# Side-chain swaps in a minibinder against a MerR family regulator

The target was a MerR family transcriptional regulator from the Terrabacteria group.

Target sequence: MSESPSLWTPSQLAHRSGLSVSALHFYERHGLIRSQRTSGNQRRYARDTLRRLAVIRAAQQFGVPLADIRNALATLPEGRVPTAADWAVLSGRWQADLDRRIAALLKLRGELGQCIQCGCLSLEHCQMLNPGDVVGRTRPGTHRLQIEET

Starting binder sequence: PSIRYYAEAVQELRERVKRRLGGDGSPAERALRRFFELADEVLAARSEADRRRRAQRLYRFAIDLDVDVYDDLSEADALELFDLAFRLRDRLQ

All structures and effects on binding were computed from a model's assessment of the interface, and none was measured.

## F86M

The starting binder served as the first template, the best design so far against which a candidate was compared. Its Phe86, in helix 5, rested against target Gln60 and was swapped for methionine. On this prediction, F86M would weaken binding, and the template was kept. The candidate could not be placed reliably on the target; a flexible chain may have been a poor substitute for a flat ring.

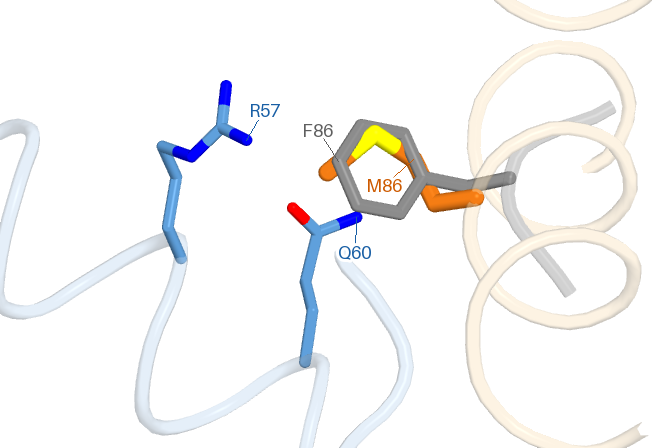
F86M, with the old side chain in gray, the new one in orange, and target Arg57 and Gln60 in blue. In every panel, a dashed line is a polar contact in that particular model; the text follows the consensus of the predictions, so the two can differ.

## A31V/V67L

Binder Ala31, in helix 2, had no consistent target contact, whereas Val67, in helix 4, lay against target His25, Phe26 and Arg29. Relative to the template, A31V/V67L was predicted to bind worse and was dropped. No dependable binding arrangement emerged. Leucine may have crowded a close-fitting site, although neither swap was tested alone.

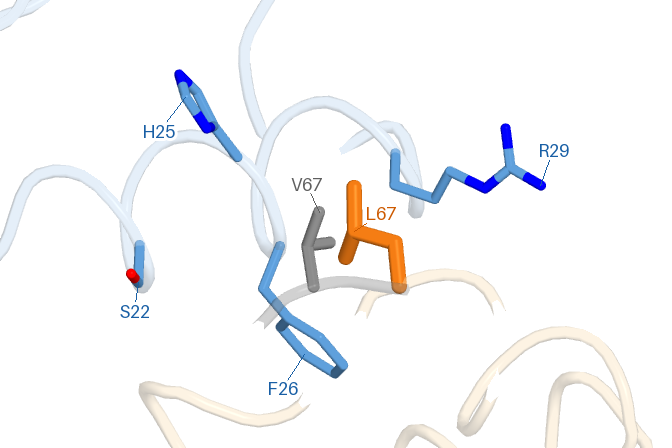
V67L beside target Ser22, His25, Phe26 and Arg29.

## D66L

Binder Asp66, a loop residue that only grazed target Ser22, became leucine. After D66L, the binder was expected to hold more loosely, so aspartate stayed. The complex was poorly defined, and so faint an original contact did not explain the loss. Aspartate may have helped shape the loop leading into helix 4.

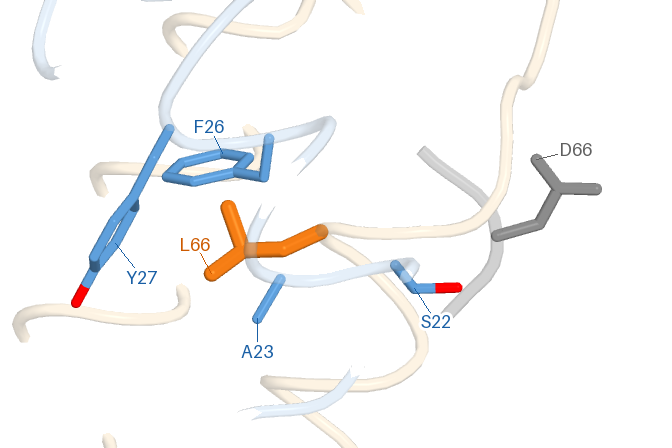
D66L laid onto the earlier design's pose, with target Ser22, Ala23, Phe26 and Tyr27.

## D68W/E75Q

This candidate replaced two acidic binder residues: Asp68 in helix 4, salt-bridged to target Arg29, and Glu75 in helix 5, salt-bridged to target Arg70. Following D68W/E75Q, the target was predicted to be bound worse than by the template, which was retained. The binder's placement became uncertain. Lost charge pairing or the bulk of tryptophan could have been responsible.

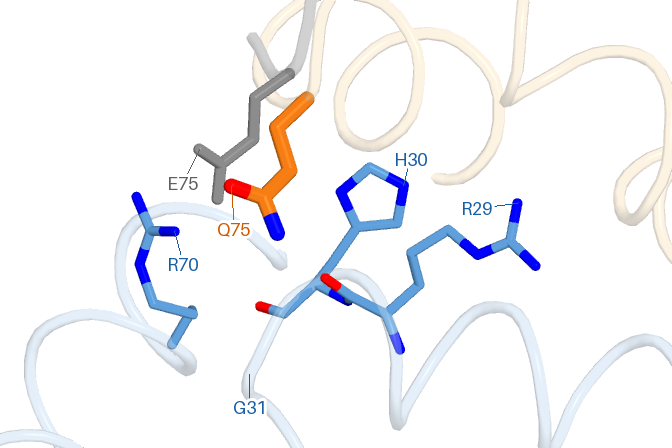
E75Q laid onto the earlier design's pose, with target Arg29, His30, Gly31 and Arg70.

## D68H

Binder Asp68, the partner of target Arg29, was next swapped alone for histidine. On this prediction, D68H would leave binding about the same, and it was not adopted. His68 only brushed Arg29, while the backbone of binder Val67 gained a hydrogen bond to that arginine. The salt bridge thus appeared dispensable, perhaps because the new bond compensated.

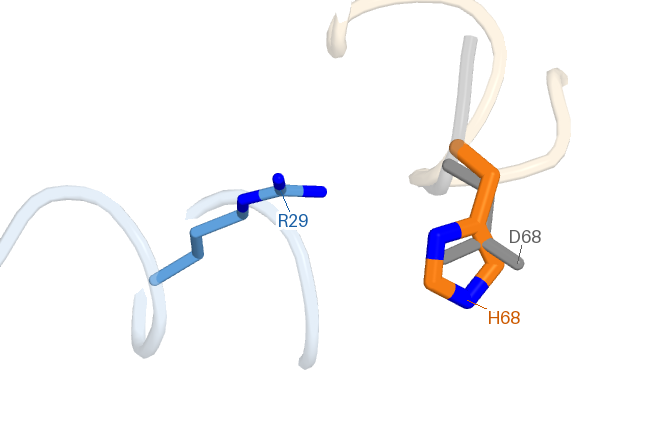
D68H beside target Arg29.

## F82M

Binder Phe82, in helix 5, sat against a hydrophobic patch formed by target Ala23, Phe26, Tyr27 and Leu66. Relative to the template, F82M was predicted to bind better, and this candidate became the template. Met82 touched only Phe26 and Leu66, while binder Leu79 gained contact with target Leu66. The slimmer, flexible side chain may have let the helix settle more comfortably on the patch.

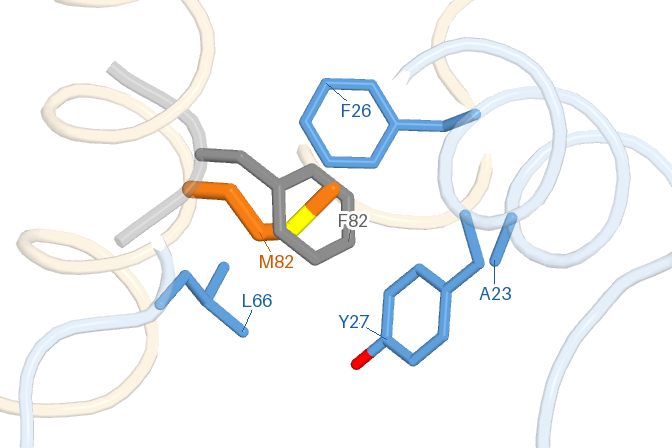
F82M among target Ala23, Phe26, Tyr27 and Leu66.

## D83V

Binder Asp83, in helix 5, contacted target Pro65 and Leu66 and hydrogen-bonded to the Leu66 backbone. After D83V, the binder was expected to hold far more loosely, and the swap was discarded. No reliable complex was obtained. Valine's side chain cannot form that hydrogen bond, and its branching suits helices poorly; either could have contributed.

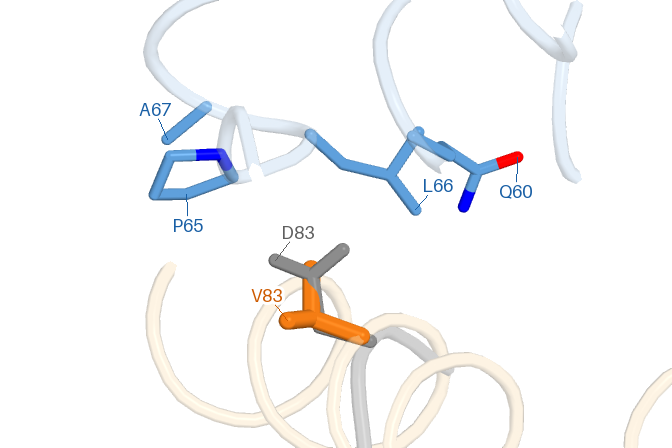
D83V laid onto the earlier design's pose, with target Gln60, Pro65, Leu66 and Ala67.

## E75K/D83E

These swaps reversed the charge of binder Glu75, which paired with target Arg70, and lengthened binder Asp83, which bonded to the backbone of target Leu66. Following E75K/D83E, the target was predicted to be bound far worse than by the template, and neither swap was kept. The model found no convincing placement. Lysine may have repelled Arg70, and glutamate may have overreached its backbone partner, but the effects were not separated.

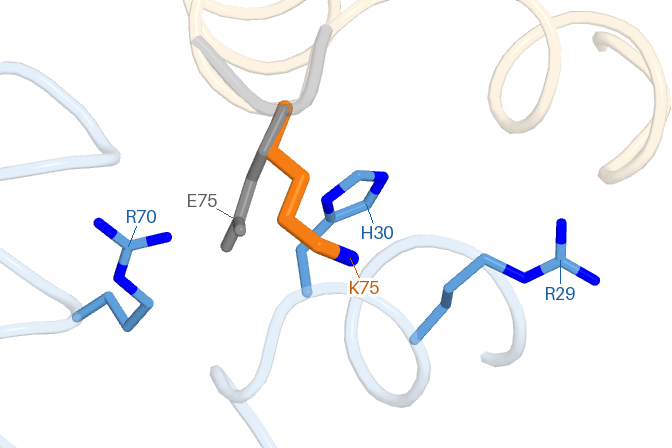
E75K laid onto the earlier design's pose, with target Arg29, His30 and Arg70.

## D68Y

Binder Asp68, still paired with target Arg29, became tyrosine. On this prediction, D68Y would make binding much weaker, so the template stood. The binding geometry was left unresolved. Because histidine had been tolerated, albeit in an earlier template, charge loss alone seemed an insufficient cause. A larger aromatic group may have fitted badly, consistent with the tryptophan-containing candidate.

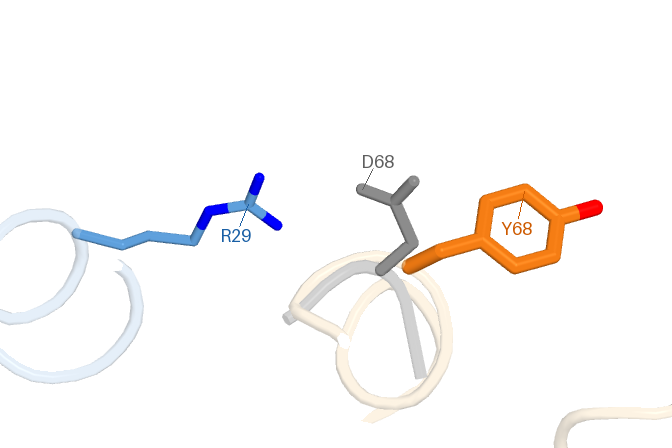
D68Y laid onto the earlier design's pose, with target Arg29.

## I63Q

Binder Ile63, in helix 3, touched target Ala23, and its backbone hydrogen-bonded to target Ser20 and the Ala23 backbone. Relative to the template, I63Q was predicted to bind far better and was carried forward with F82M. Gln63 preserved those interactions, reached target Leu19 and added a side-chain hydrogen bond to the Ser20 backbone. A long, polar side chain plausibly suited the exposed backbone of this target loop.

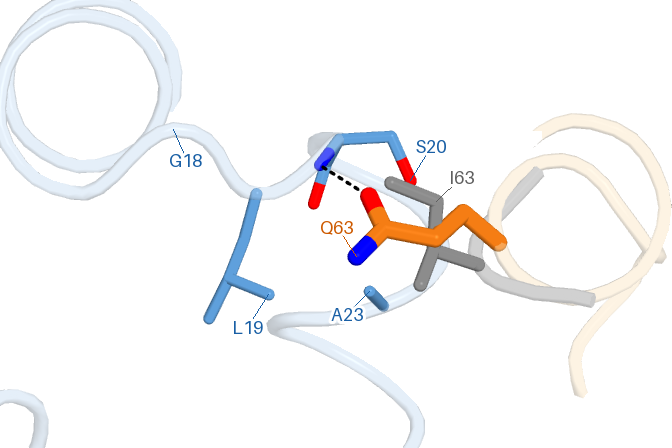
I63Q beside target Gly18, Leu19, Ser20 and Ala23.

## F86H/R87Q

In binder helix 5, Phe86 now lay against target Arg57, Gln60 and Gln61, while Arg87 had no stable partner on the target. After F86H/R87Q, the binder was expected to hold more tightly, and both swaps entered the template. His86 touched and hydrogen-bonded to target Gln60, Gln87 skimmed target Gly63, and binder Gln63 lost its side-chain bond to target Ser20. A polar ring may have suited Gln60 better than phenylalanine or methionine did, but the gain could not be assigned to either swap.

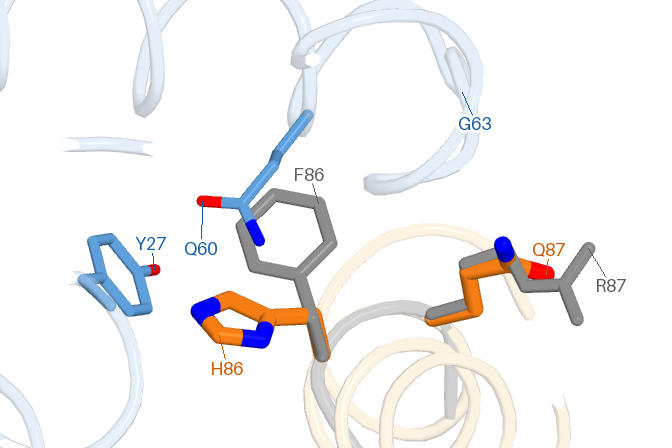
F86H/R87Q with the old binder laid onto the new pose, showing target Tyr27, Gln60 and Gly63.

## Q63S/L79I

Binder Gln63 engaged target Leu19, Ser20 and Ala23, and binder Leu79, in helix 5, nestled among target Phe26, His30, Leu66 and Ala67. Following Q63S/L79I, the target was predicted to be bound far worse than by the template, and the candidate was set aside. It had no well-defined position on the target. Serine may have been too short to reach Leu19, or isoleucine's branching may have disturbed the hydrophobic fit.

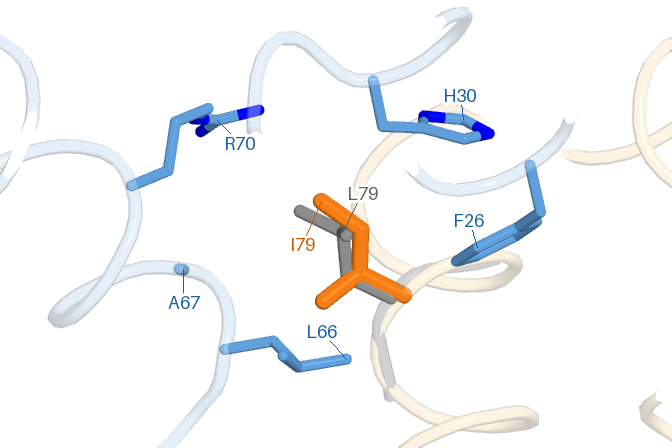
L79I among target Phe26, His30, Leu66, Ala67 and Arg70.

## L79N/R91Q

Here binder Leu79, in the same cluster, became asparagine. Binder Arg91, which touched target Gly63 from helix 5 and hydrogen-bonded to the backbone of target Gln61, became glutamine. On this prediction, L79N/R91Q would make binding much weaker, and the template was unchanged. The modelled complex was unreliable, possibly because a small polar amide could not replace leucine's hydrophobic packing.

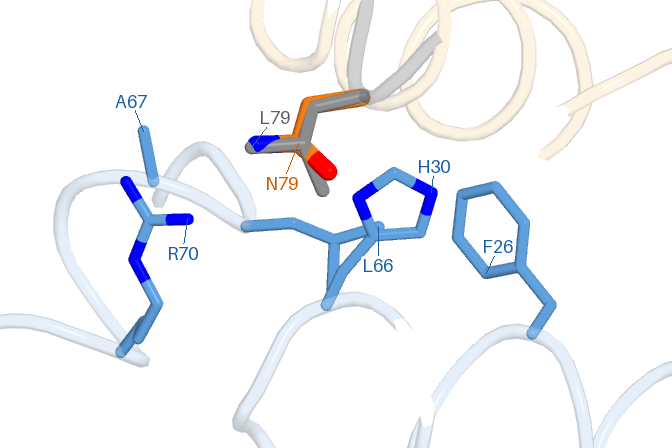
L79N laid onto the earlier design's pose, with target Phe26, His30, Leu66, Ala67 and Arg70.

## R91Q

Binder Arg91, in contact with target Gln61 and Gly63, was then swapped alone. Relative to the template, R91Q was predicted to bind about equally well, and arginine was retained. Gln91 reproduced both the backbone hydrogen bond and the packing, suggesting that positive charge was unnecessary. This pointed to L79N as the main cause of the preceding loss.

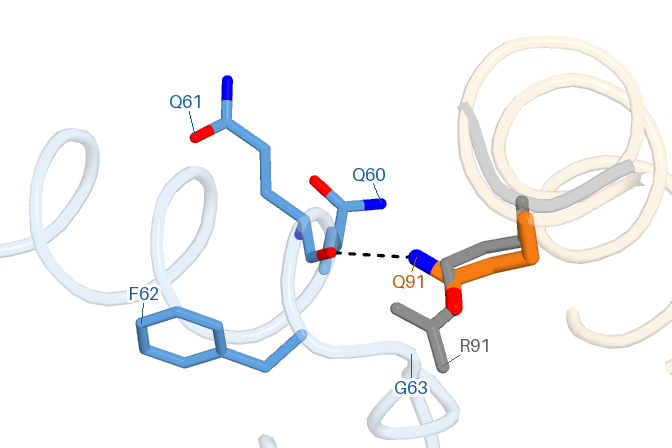
R91Q beside target Gln60, Gln61, Phe62 and Gly63.

## D83N

Binder Asp83, set against target Pro65 and Leu66, was swapped for its neutral counterpart, asparagine. After D83N, the binder was expected to hold more loosely, and aspartate stayed. Asn83 kept the packing and the bond to the Leu66 backbone, and binder Gln63 regained its side-chain bond to target Ser20, so the contacts did not explain the decline. A negative charge may have been favored because Leu66 lay at the start of a target helix, where backbone amides attract carboxylates. The valine- and glutamate-containing candidates were compatible with a need for both charge and short reach.

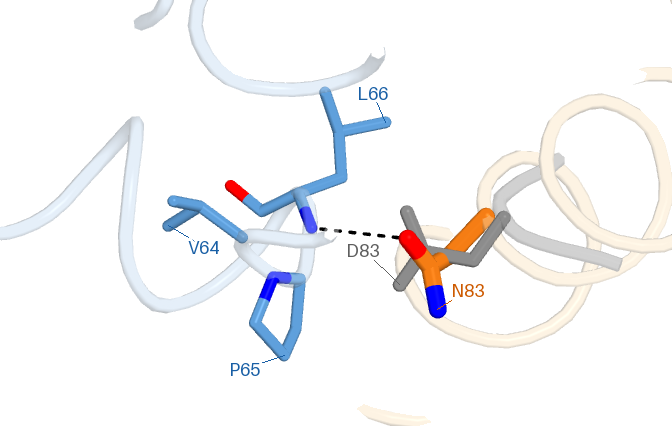
D83N beside target Val64, Pro65 and Leu66.

## I63Q/F82M/F86H/R87Q

The best design overall carried I63Q/F82M/F86H/R87Q. It was predicted to bind far better than the starting binder, through a confidently modelled interface.

Final binder sequence: PSIRYYAEAVQELRERVKRRLGGDGSPAERALRRFFELADEVLAARSEADRRRRAQRLYRFAQDLDVDVYDDLSEADALELMDLAHQLRDRLQ

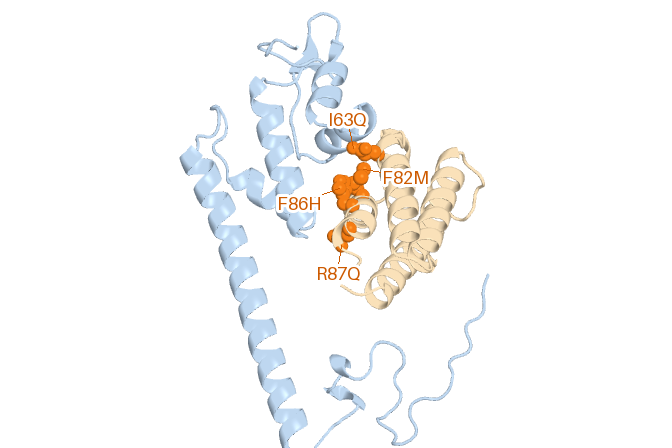
The final complex, with the target in pale blue, the binder in pale orange and the side chains that differ from the start as orange spheres.

The predictions favored a hydrophobic center, with binder Leu79 and a flexible Met82 against target Phe26 and Leu66, and binder Val67 and Tyr70 also covering Phe26. Around it they favored hydrogen-bonding binder residues: glutamine at 63, aspartate at 83, histidine at 86 (tested only with Gln87), and arginine or glutamine at 91. Binder Asp71 and Glu75 paired with target Arg29 and Arg70, respectively, although neither contribution was isolated.

The predictions disfavored tyrosine at binder position 68, leucine at 66, methionine at 86, neutral replacements for Asp83 and, by inference, a small polar residue at 79. V67L, D68W, E75Q, E75K, D83E, Q63S and L79I also warranted caution, though each lowered predicted binding only as part of a pair.